# Substitutions in an antibody Fv against the phosphocarrier protein HPr

The target is HPr, the phosphocarrier protein of the phosphotransferase system, from Eubacteriales.

Target sequence (residues unprefixed): MERKVTIVNASGLHARPAGMFVKKASEFKSSVEIEFNGKKINAKSIMGVMSLGLAKGNEIKIIANGEDAQSALDALVALVESGFGE

Starting Fv (heavy chain H:, light chain L:, each numbered sequentially): VH: QVQLVESGPGRVKPSQTLSLTCTVSGDSITSGIYYDNWIRQPAGKELEWIGRIKNSGSTIYNPSLKSRVTISVDRSKNEFSLTLNSVTAADTAVYFCGRYEVDSPQEYWGQGTLVTVSS VL: AIQMTQSPSTLSASVGDRVTITCRASQDLLLALAWYQQKPGKAPKLLIYDRDKLQSGVPTRFSGSGSGTEFTLTISSLQPDDFASYYCQQFGAVNTFGRGTKVEIK

Computed backbone of the complex, before any changes:
Amino acid sequence: MERKVTIVNASGLHARPAGMFVKKASEFKSSVEIEFNGKKINAKSIMGVMSLGLAKGNEIKIIANGEDAQSALDALVALVESGFGE
Amino acid sequence: QVQLVESGPGRVKPSQTLSLTCTVSGDSITSGIYYDNWIRQPAGKELEWIGRIKNSGSTIYNPSLKSRVTISVDRSKNEFSLTLNSVTAADTAVYFCGRYEVDSPQEYWGQGTLVTVSS
Amino acid sequence: AIQMTQSPSTLSASVGDRVTITCRASQDLLLALAWYQQKPGKAPKLLIYDRDKLQSGVPTRFSGSGSGTEFTLTISSLQPDDFASYYCQQFGAVNTFGRGTKVEIK
Repeated sequence: MERKVTIVNASGLHARPAGMFVKKASEFKSSVEIEFNGKKINAKSIMGVMSLGLAKGNEIKIIANGEDAQSALDALVALVESGFGE
Repeated sequence: QVQLVESGPGRVKPSQTLSLTCTVSGDSITSGIYYDNWIRQPAGKELEWIGRIKNSGSTIYNPSLKSRVTISVDRSKNEFSLTLNSVTAADTAVYFCGRYEVDSPQEYWGQGTLVTVSS
Repeated sequence: AIQMTQSPSTLSASVGDRVTITCRASQDLLLALAWYQQKPGKAPKLLIYDRDKLQSGVPTRFSGSGSGTEFTLTISSLQPDDFASYYCQQFGAVNTFGRGTKVEIK
């Protein structure tokens, strides 16, 4: 399963937003990856997520596989679209 | 197998510039995200991180060294380099280069090279 | 700048002991903390990344834990090969090392 979403918050997926994303992704049993510019990384890895350098306006693909994949995608897309409280 | 080898002079005079090159060879995965690091360790002392360069070209340096340090990359030679200006005896240390491949993840280090700062 | 306080600075233990080393950061590291082992004359070796993920090839007696600003490396049953120095390192705006913990076998 996969979903596209655009980063909307000013700081992007760095520091606290990255930590929030990783913590949320880690609540699900499904595997979760982010794809950006042809690179896939483990969305449950803080070093992986921070390594992408995601900024406002970047479009990413979130990929989930497992029994709770739909719930994982719904939660993560909602988190990104909320702008991480910024 | 991936190998990192530091090269450069073993001795540098005070106030001069220390320059080291790290050559990366072997079956490295270079299409992914990786970080190239320099660290150092004075004899009997703790590790000190000098700085890193991401394969996209962005750099971050230890704030205590930032005014004197430059890390650069030559992608055509699969090399990255350290320049440390205005050295003193306090810069005498073993210098290690390293590569961290994020996707694997996997980390590789050189064997280290001693640089002595003396007259 | 982020300060890293690592304790103890030196630890003596016997083979079979449970060993705990603590690293405290001045700011929330957001899980971005690694643990390294270093033996005399050698480059550091990565043990733990992302706070609690075991690096490939590292024995399962090593584990990482913690939250917020306090992180722990645990060796569940110390082995002779574990005589070494251990360093925490944060990953982020800077990659500061802790000052290290020397583990000495009695």

All structures and binding changes here are predicted and scored by a model, not measured in the lab.

## Round 1: H:G32→N/L:L30→I/L:F91→S

H:G32→N/L:L30→I/L:F91→S is predicted to be very harmful relative to the starting design. H:N32 only grazes K39, as the glycine does, and L:I30 keeps the leucine's contact with R16 while trading A15 for G19. L:S91 still meets M47, but offers the methionine much less nonpolar surface than a ring. The heavy chain also loses a backbone hydrogen bond to K39 and some packing on S51 and L52. The missing ring is a plausible cause, though its effect is not isolated.

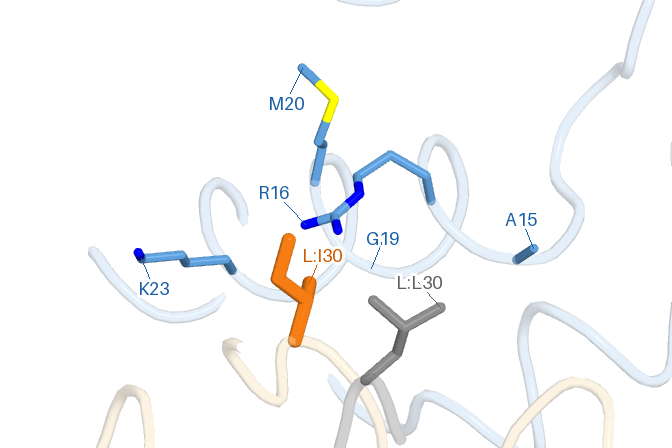
L:L30→I near A15, R16 and G19, with the old side chain gray, the new one orange and target residues blue. Only one of the repeated predictions is pictured each time, with dashes for its possible hydrogen bonds; the description keeps to bonds found in a majority of the models.

## Round 2: H:I33→T/H:Y100→F/L:L31→W

By the score, H:I33→T/H:Y100→F/L:L31→W is far inferior to the starting design. Beforehand, H:I33 rests on S51 and L52, H:Y100 on M47, and L:L31 on I46, all along one short helical stretch. The model cannot place the variant reliably, so there are no new contacts from which to assign blame.

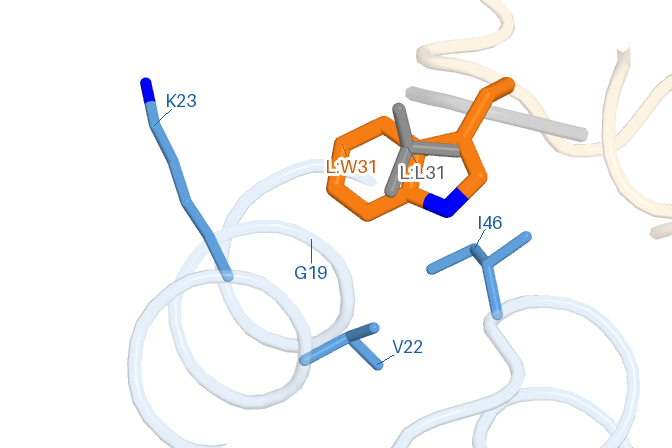
L:L31→W with target residues G19, V22, K23 and I46.

## Round 3: L:F91→Y

L:F91→Y is predicted to be helpful and gives the best design so far. The phenylalanine in CDR-L3 lies against M47; tyrosine keeps that contact and reaches I46 too. Elsewhere, L:D28 forms a salt bridge with R16, H:Y35 meets M47 and H:K54 settles against S51, while the H:S31 bond to K39 and some packing by H:I33 and H:V102 disappear. Tyrosine probably suits this spot because it preserves the ring over a hydrophobic patch, though the surrounding adjustments may contribute.

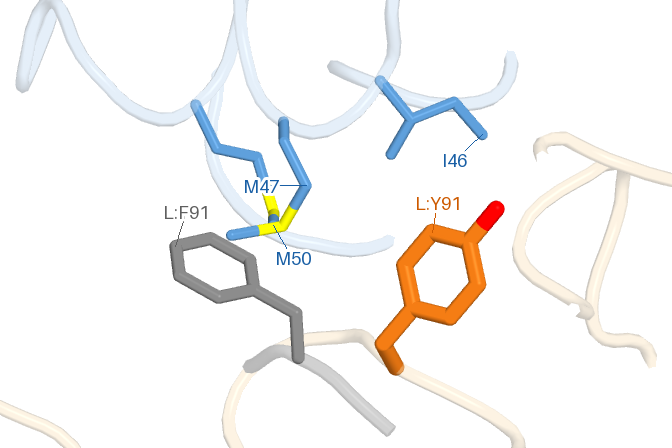
L:F91→Y beside I46, M47 and M50.

## Round 4: H:R52→Q/L:D28→E/L:G92→D

Added to the L:Y91 design, H:R52→Q/L:D28→E/L:G92→D is predicted to be severely damaging. H:Q52 gives up the arginine's faint contact with M47 and M50. L:E28 keeps its charge but loses the salt bridge to R16, while L:D92 packs against A15, where the glycine only brushes M50. H:K54 also shifts its hydrogen bond from the backbone of S51 to that of M50. Either disturbed polar contact could contribute.

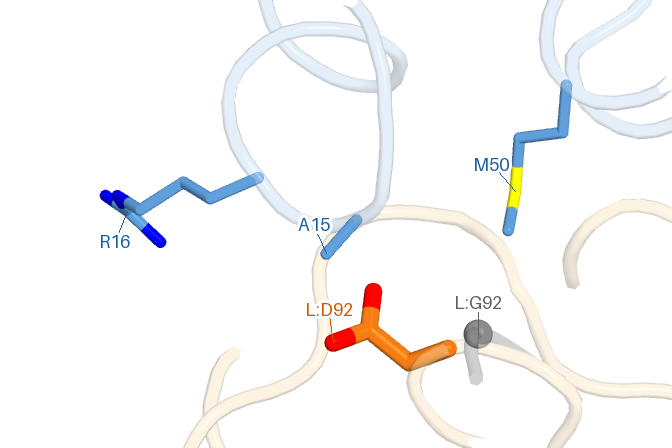
L:G92→D with A15, R16 and M50 of the target.

## Round 5: H:K54→L

H:K54→L is far inferior by the score. This CDR-H2 lysine lies along S51 and donates a hydrogen bond to its backbone. Leucine has no side-chain donor and merely skims M50, and H:I33 comes off S51 as well. H:S31 regains its bond to K39, apparently too little to replace the hold on S51.

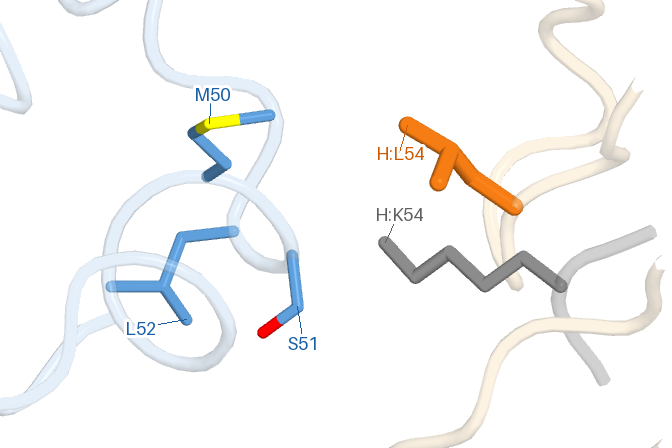
H:K54→L next to M50, S51 and L52.

## Round 6: H:Y100→S/H:V102→T/L:D28→E

H:Y100→S/H:V102→T/L:D28→E is predicted to be very harmful. In the best design so far, H:Y100 in CDR-H3 covers M47, H:V102 lightly touches M47 and G48, and L:D28 pairs with R16. The variant has no dependable pose. Taking an aromatic ring away from M47 could well be costly, but that is an inference from chemistry alone.

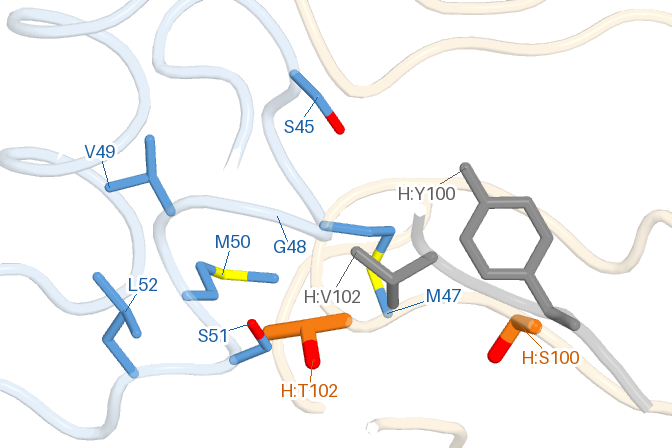
H:Y100→S/H:V102→T near M47, G48 and S51, with the variant laid onto the earlier design's pose.

## Round 7: H:Y35→F/H:K54→L/L:L30→D

The combination H:Y35→F/H:K54→L/L:L30→D is predicted to be highly damaging. It alters the ring that sits on M47 and S51, removes the lysine bonded to S51, and puts a carboxylate where L:L30 meets R16, G19 and M20. The new pose is too uncertain to interpret. H:K54→L could suffice, given round 5, so we learn little about the other two substitutions.

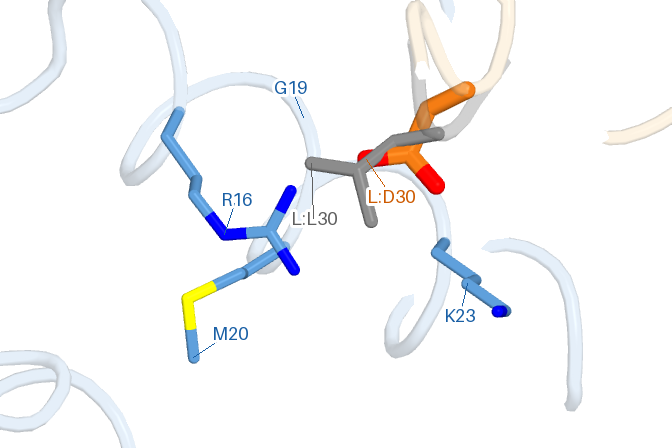
L:L30→D with target residues R16, G19, M20 and K23.

## Round 8: H:Y35→Q

On its own, H:Y35→Q is predicted to be very harmful. The CDR-H1 tyrosine spans M47 and S51, whereas glutamine hardly reaches S51. H:I33 moves from S51 to I41, and the H:K54 hydrogen bond slips to the M50 backbone, although H:V102 gains S51. The ring seems both to supply packing and to keep its neighbours in register, which a flexible amide may be unable to do.

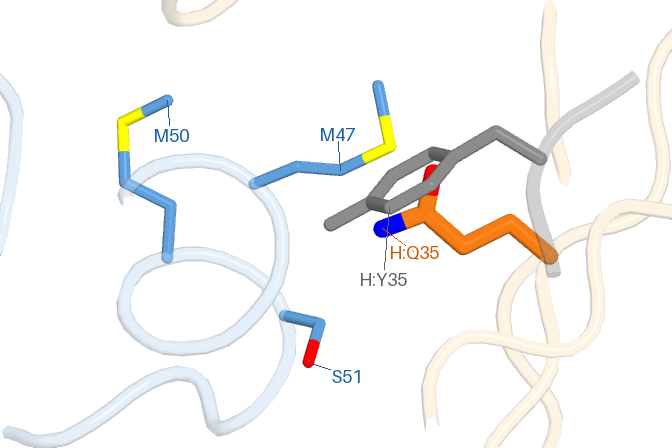
H:Y35→Q beside M47, M50 and S51.

## Round 9: H:I33→V

H:I33→V is predicted to be harmless, with essentially no change, and is not carried forward. Isoleucine touches both K39 and S51; valine, one carbon shorter, keeps only S51. This suggests that packing against K39 is dispensable at this CDR-H1 position.

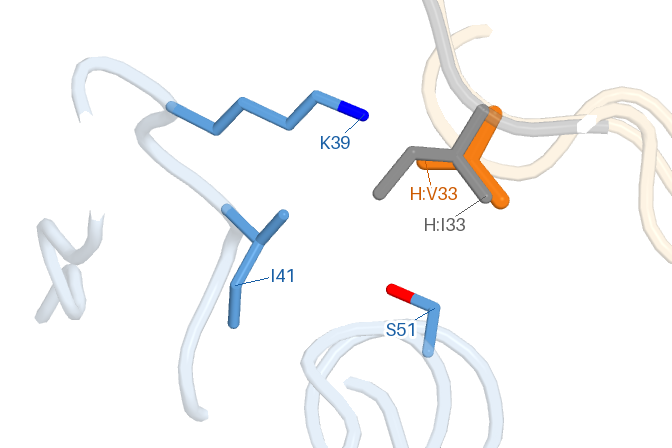
H:I33→V among K39, I41 and S51.

## Round 10: L:K53→R

L:K53→R is far inferior by the score. The CDR-L2 lysine donates a hydrogen bond to the backbone of K44, in a target loop. Arginine makes only glancing contact with S26 and K44, and L:L30 loses M20. Since the positive charge is preserved, what counts is probably how the compact amino group fits against that backbone.

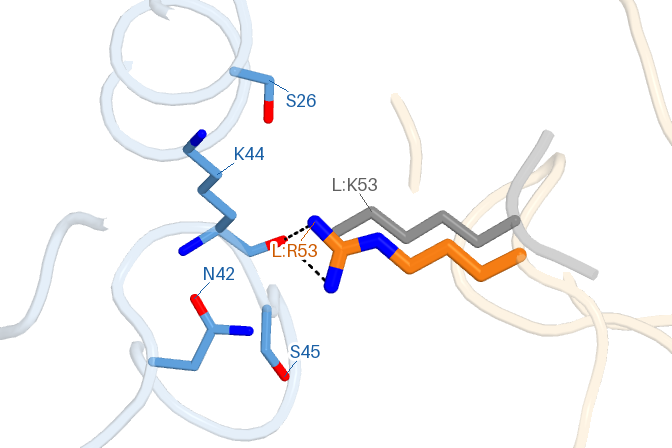
L:K53→R near S26, N42, K44 and S45.

## Round 11: H:T30→P/H:D103→T/L:G92→F

H:T30→P/H:D103→T/L:G92→F is predicted to be advantageous, and all three substitutions join L:Y91 in the best design so far. Neither H:T30 nor H:P30 has a steady target contact, and H:T103 stays at the fringe of K40 and I41, like the aspartate. In CDR-L3, L:F92 lays its side chain on A15, where glycine only grazes M50.

The heavy chain recovers the H:S31 bond to K39 and the packing of H:I33 on L52 and H:V102 on S51, while H:Y35, H:K54 and L:L30 shed some packing. The new ring is the most visible explanation, but the other two substitutions may act through loop shape or charge.

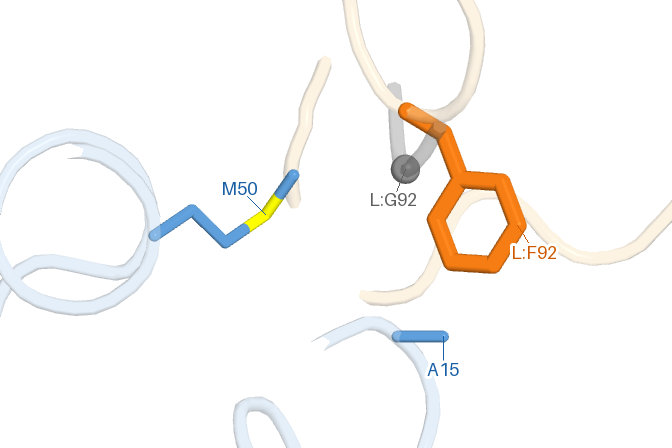
L:G92→F with A15 and M50 of the target.

## Round 12: H:K54→L

In this new background, H:K54→L is again predicted to be severely damaging. Here the lysine contributes just its hydrogen bond to the S51 backbone, and leucine sits loosely by M50, S51 and G53. Packing elsewhere is reshuffled, with gains and losses in both chains. The result points to the hydrogen bond as the lysine's main contribution.

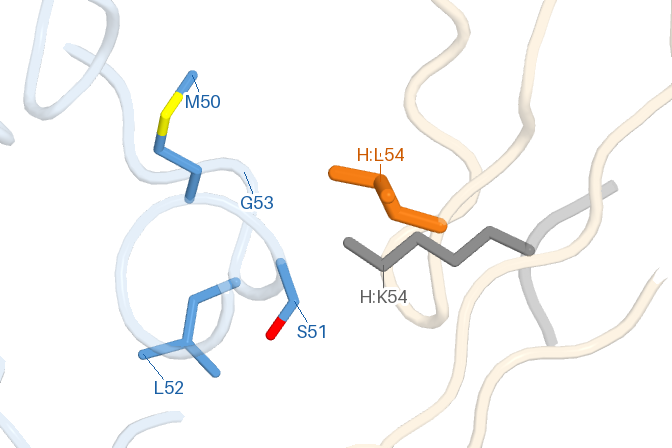
H:K54→L alongside M50, S51, L52 and G53.

## Round 13: H:G32→F/H:I33→P/H:Y100→H

By the score, H:G32→F/H:I33→P/H:Y100→H is greatly inferior. Each new residue finds a partner: H:F32 packs against K39, which glycine scarcely touches, H:P33 keeps S51 while exchanging K39 and L52 for I41, and H:H100 stays on M47. However, the hydrogen bonds from H:S31 to K39 and H:K54 to S51 both vanish. Replacing a glycine and adding a proline next door may reshape CDR-H1, although the histidine could also be responsible.

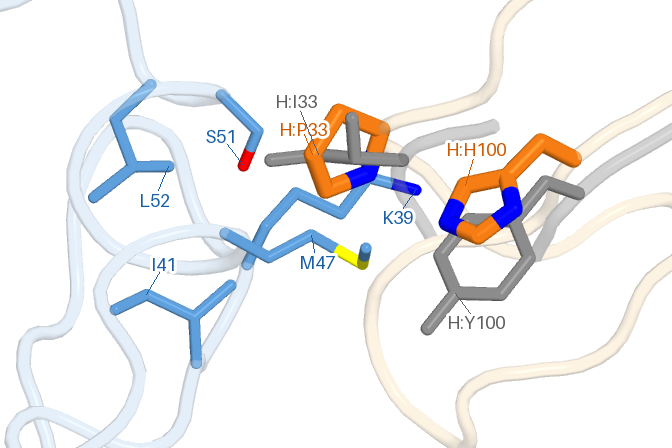
H:I33→P/H:Y100→H with K39, I41, M47, S51 and L52.

## Round 14: L:L30→S

L:L30→S is superior by the score and is carried into the best design so far. The CDR-L1 leucine rests on A15, while serine only brushes G19, K23 and I46. The gains appear around it: L:L31 now packs against V22 and K23, and L:F92 extends to R16. A smaller side chain here probably lets its neighbours settle onto that helix.

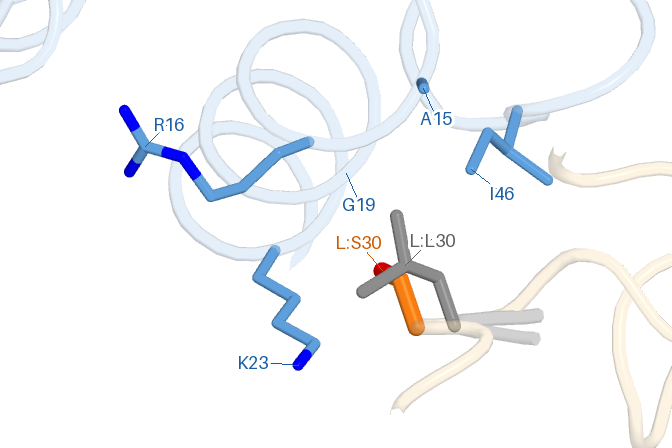
L:L30→S near A15, R16, G19, K23 and I46.

## Round 15: L:Y91→W

L:Y91→W is predicted to be harmful. Tryptophan keeps the tyrosine's contact with M47, but L:D50 loses its hydrogen bond to the I46 backbone, L:K53 leaves S45, and L:F92 leaves R16. The larger ring may prop the light chain away from the target, which would make tyrosine about the preferred size.

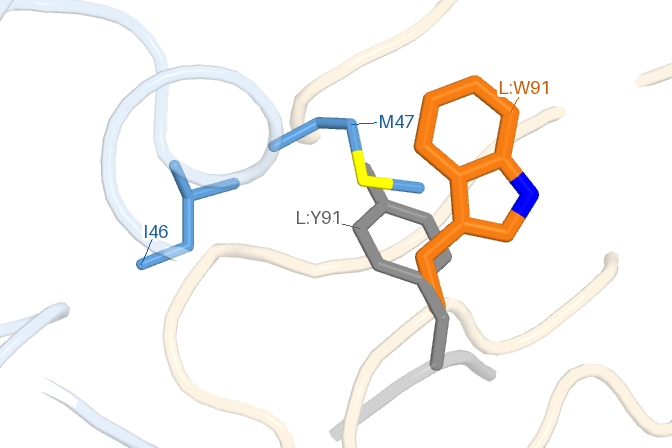
L:Y91→W beside I46 and M47.

## Round 16: H:K54→L

With L:S30 in place, H:K54→L is still predicted to be very harmful. The bond to the S51 backbone gives way to marginal contact with M50 and S51. Across the interface, L:L31 loses V22 and K23 and L:K53 loses S45, though L:A32 gains I46. The heavy-chain lysine may therefore help orient the whole Fv.

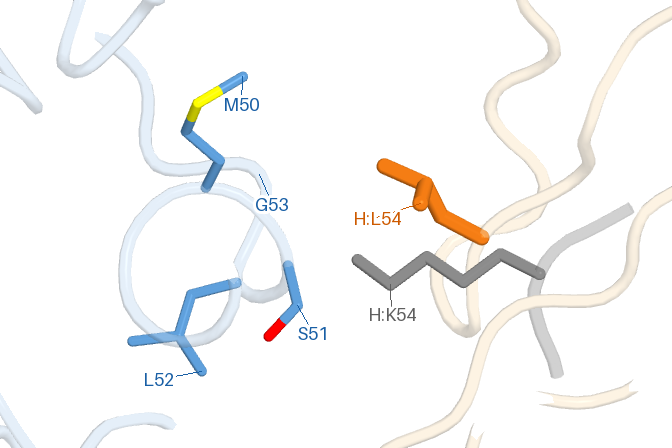
H:K54→L with target residues M50 through G53.

## Round 17: H:I33→V/H:K54→L/H:V102→A

H:I33→V/H:K54→L/H:V102→A is far inferior by the score. H:V33 keeps the isoleucine's partners and adds I41, but H:L54 cannot bond to S51, and H:A102 only skims the S51 surface that valine covers. Judging from the single substitutions, losing the lysine is the likeliest cause; the alanine's share is unknown.

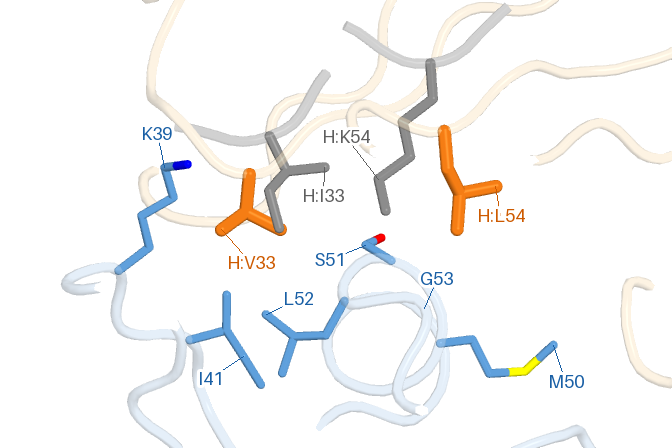
H:I33→V/H:K54→L near K39, I41, M50, S51 and L52.

## Round 18: H:Y35→W/L:Y91→W/L:F92→N

H:Y35→W/L:Y91→W/L:F92→N is predicted to be highly damaging. H:W35 adds M47 to the tyrosine's contact with S51, and L:W91 remains on M47, but H:Y100 loses that methionine and H:K54 loses its hydrogen bond. L:N92 gives up the ring's packing on A15 and R16. Crowding by two tryptophans and the loss of the phenylalanine are both plausible causes.

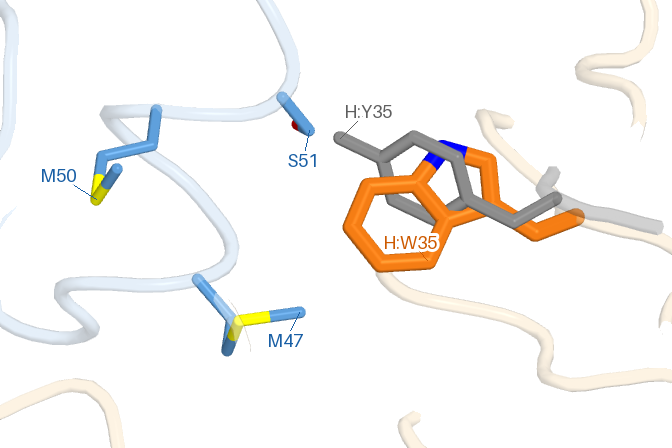
H:Y35→W next to M47, M50 and S51.

## The design with H:T30→P/H:D103→T/L:L30→S/L:F91→Y/L:G92→F

The best design overall is that of round 14, which includes the substitutions from rounds 3 and 11. It is far superior to the start by the score, and its interface is modelled with confidence.

Final sequence: VH: QVQLVESGPGRVKPSQTLSLTCTVSGDSIPSGIYYDNWIRQPAGKELEWIGRIKNSGSTIYNPSLKSRVTISVDRSKNEFSLTLNSVTAADTAVYFCGRYEVTSPQEYWGQGTLVTVSS VL: AIQMTQSPSTLSASVGDRVTITCRASQDLSLALAWYQQKPGKAPKLLIYDRDKLQSGVPTRFSGSGSGTEFTLTISSLQPDDFASYYCQQYFAVNTFGRGTKVEIK

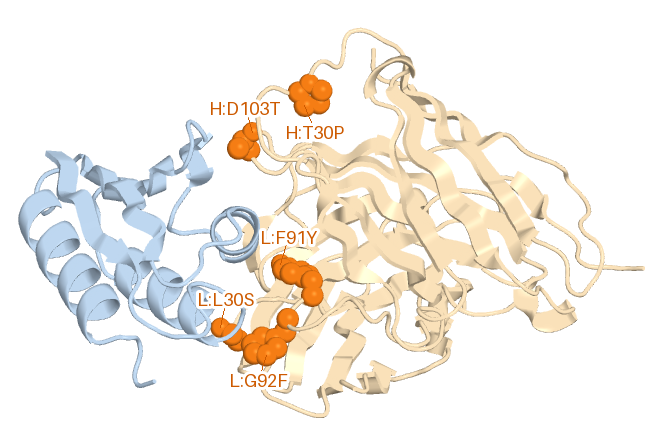
The whole final complex, with the target pale blue, the binder pale orange and side chains that differ from the start as orange spheres.

## What this target wants from a binder

The predictions favor aromatic and aliphatic cover over the helical stretch from I46 to L52. L:Y91 and H:Y100 lie on M47, while H:Y35, H:I33 and H:V102 surround S51. Tyrosine is preferred at L:91 over both phenylalanine and tryptophan, and at H:35 over glutamine. At H:33, valine is tolerated when tried alone.

They also favor specific hydrogen bonds around that patch: H:K54 to the S51 backbone, L:K53 to the K44 backbone, and L:D50 to S45 and the backbone of I46 and M47. Single substitutions support keeping both lysines, whereas the case for L:D50 rests on contacts alone, as does that for the H:S31 backbone bond to K39.

On the surface from A15 to K23, the preferred arrangement is a small serine at L:30, with hydrophobic L:L31 and L:F92 doing the packing, although the phenylalanine's benefit is never isolated.

The predictions argue against leucine at H:54, arginine at L:53, extra bulk at L:91 and stripping rings from around M47 and S51. Above all, avoid trading away the H:K54 hydrogen bond: every variant seen to lose it is predicted to bind much less well, whatever packing it gains.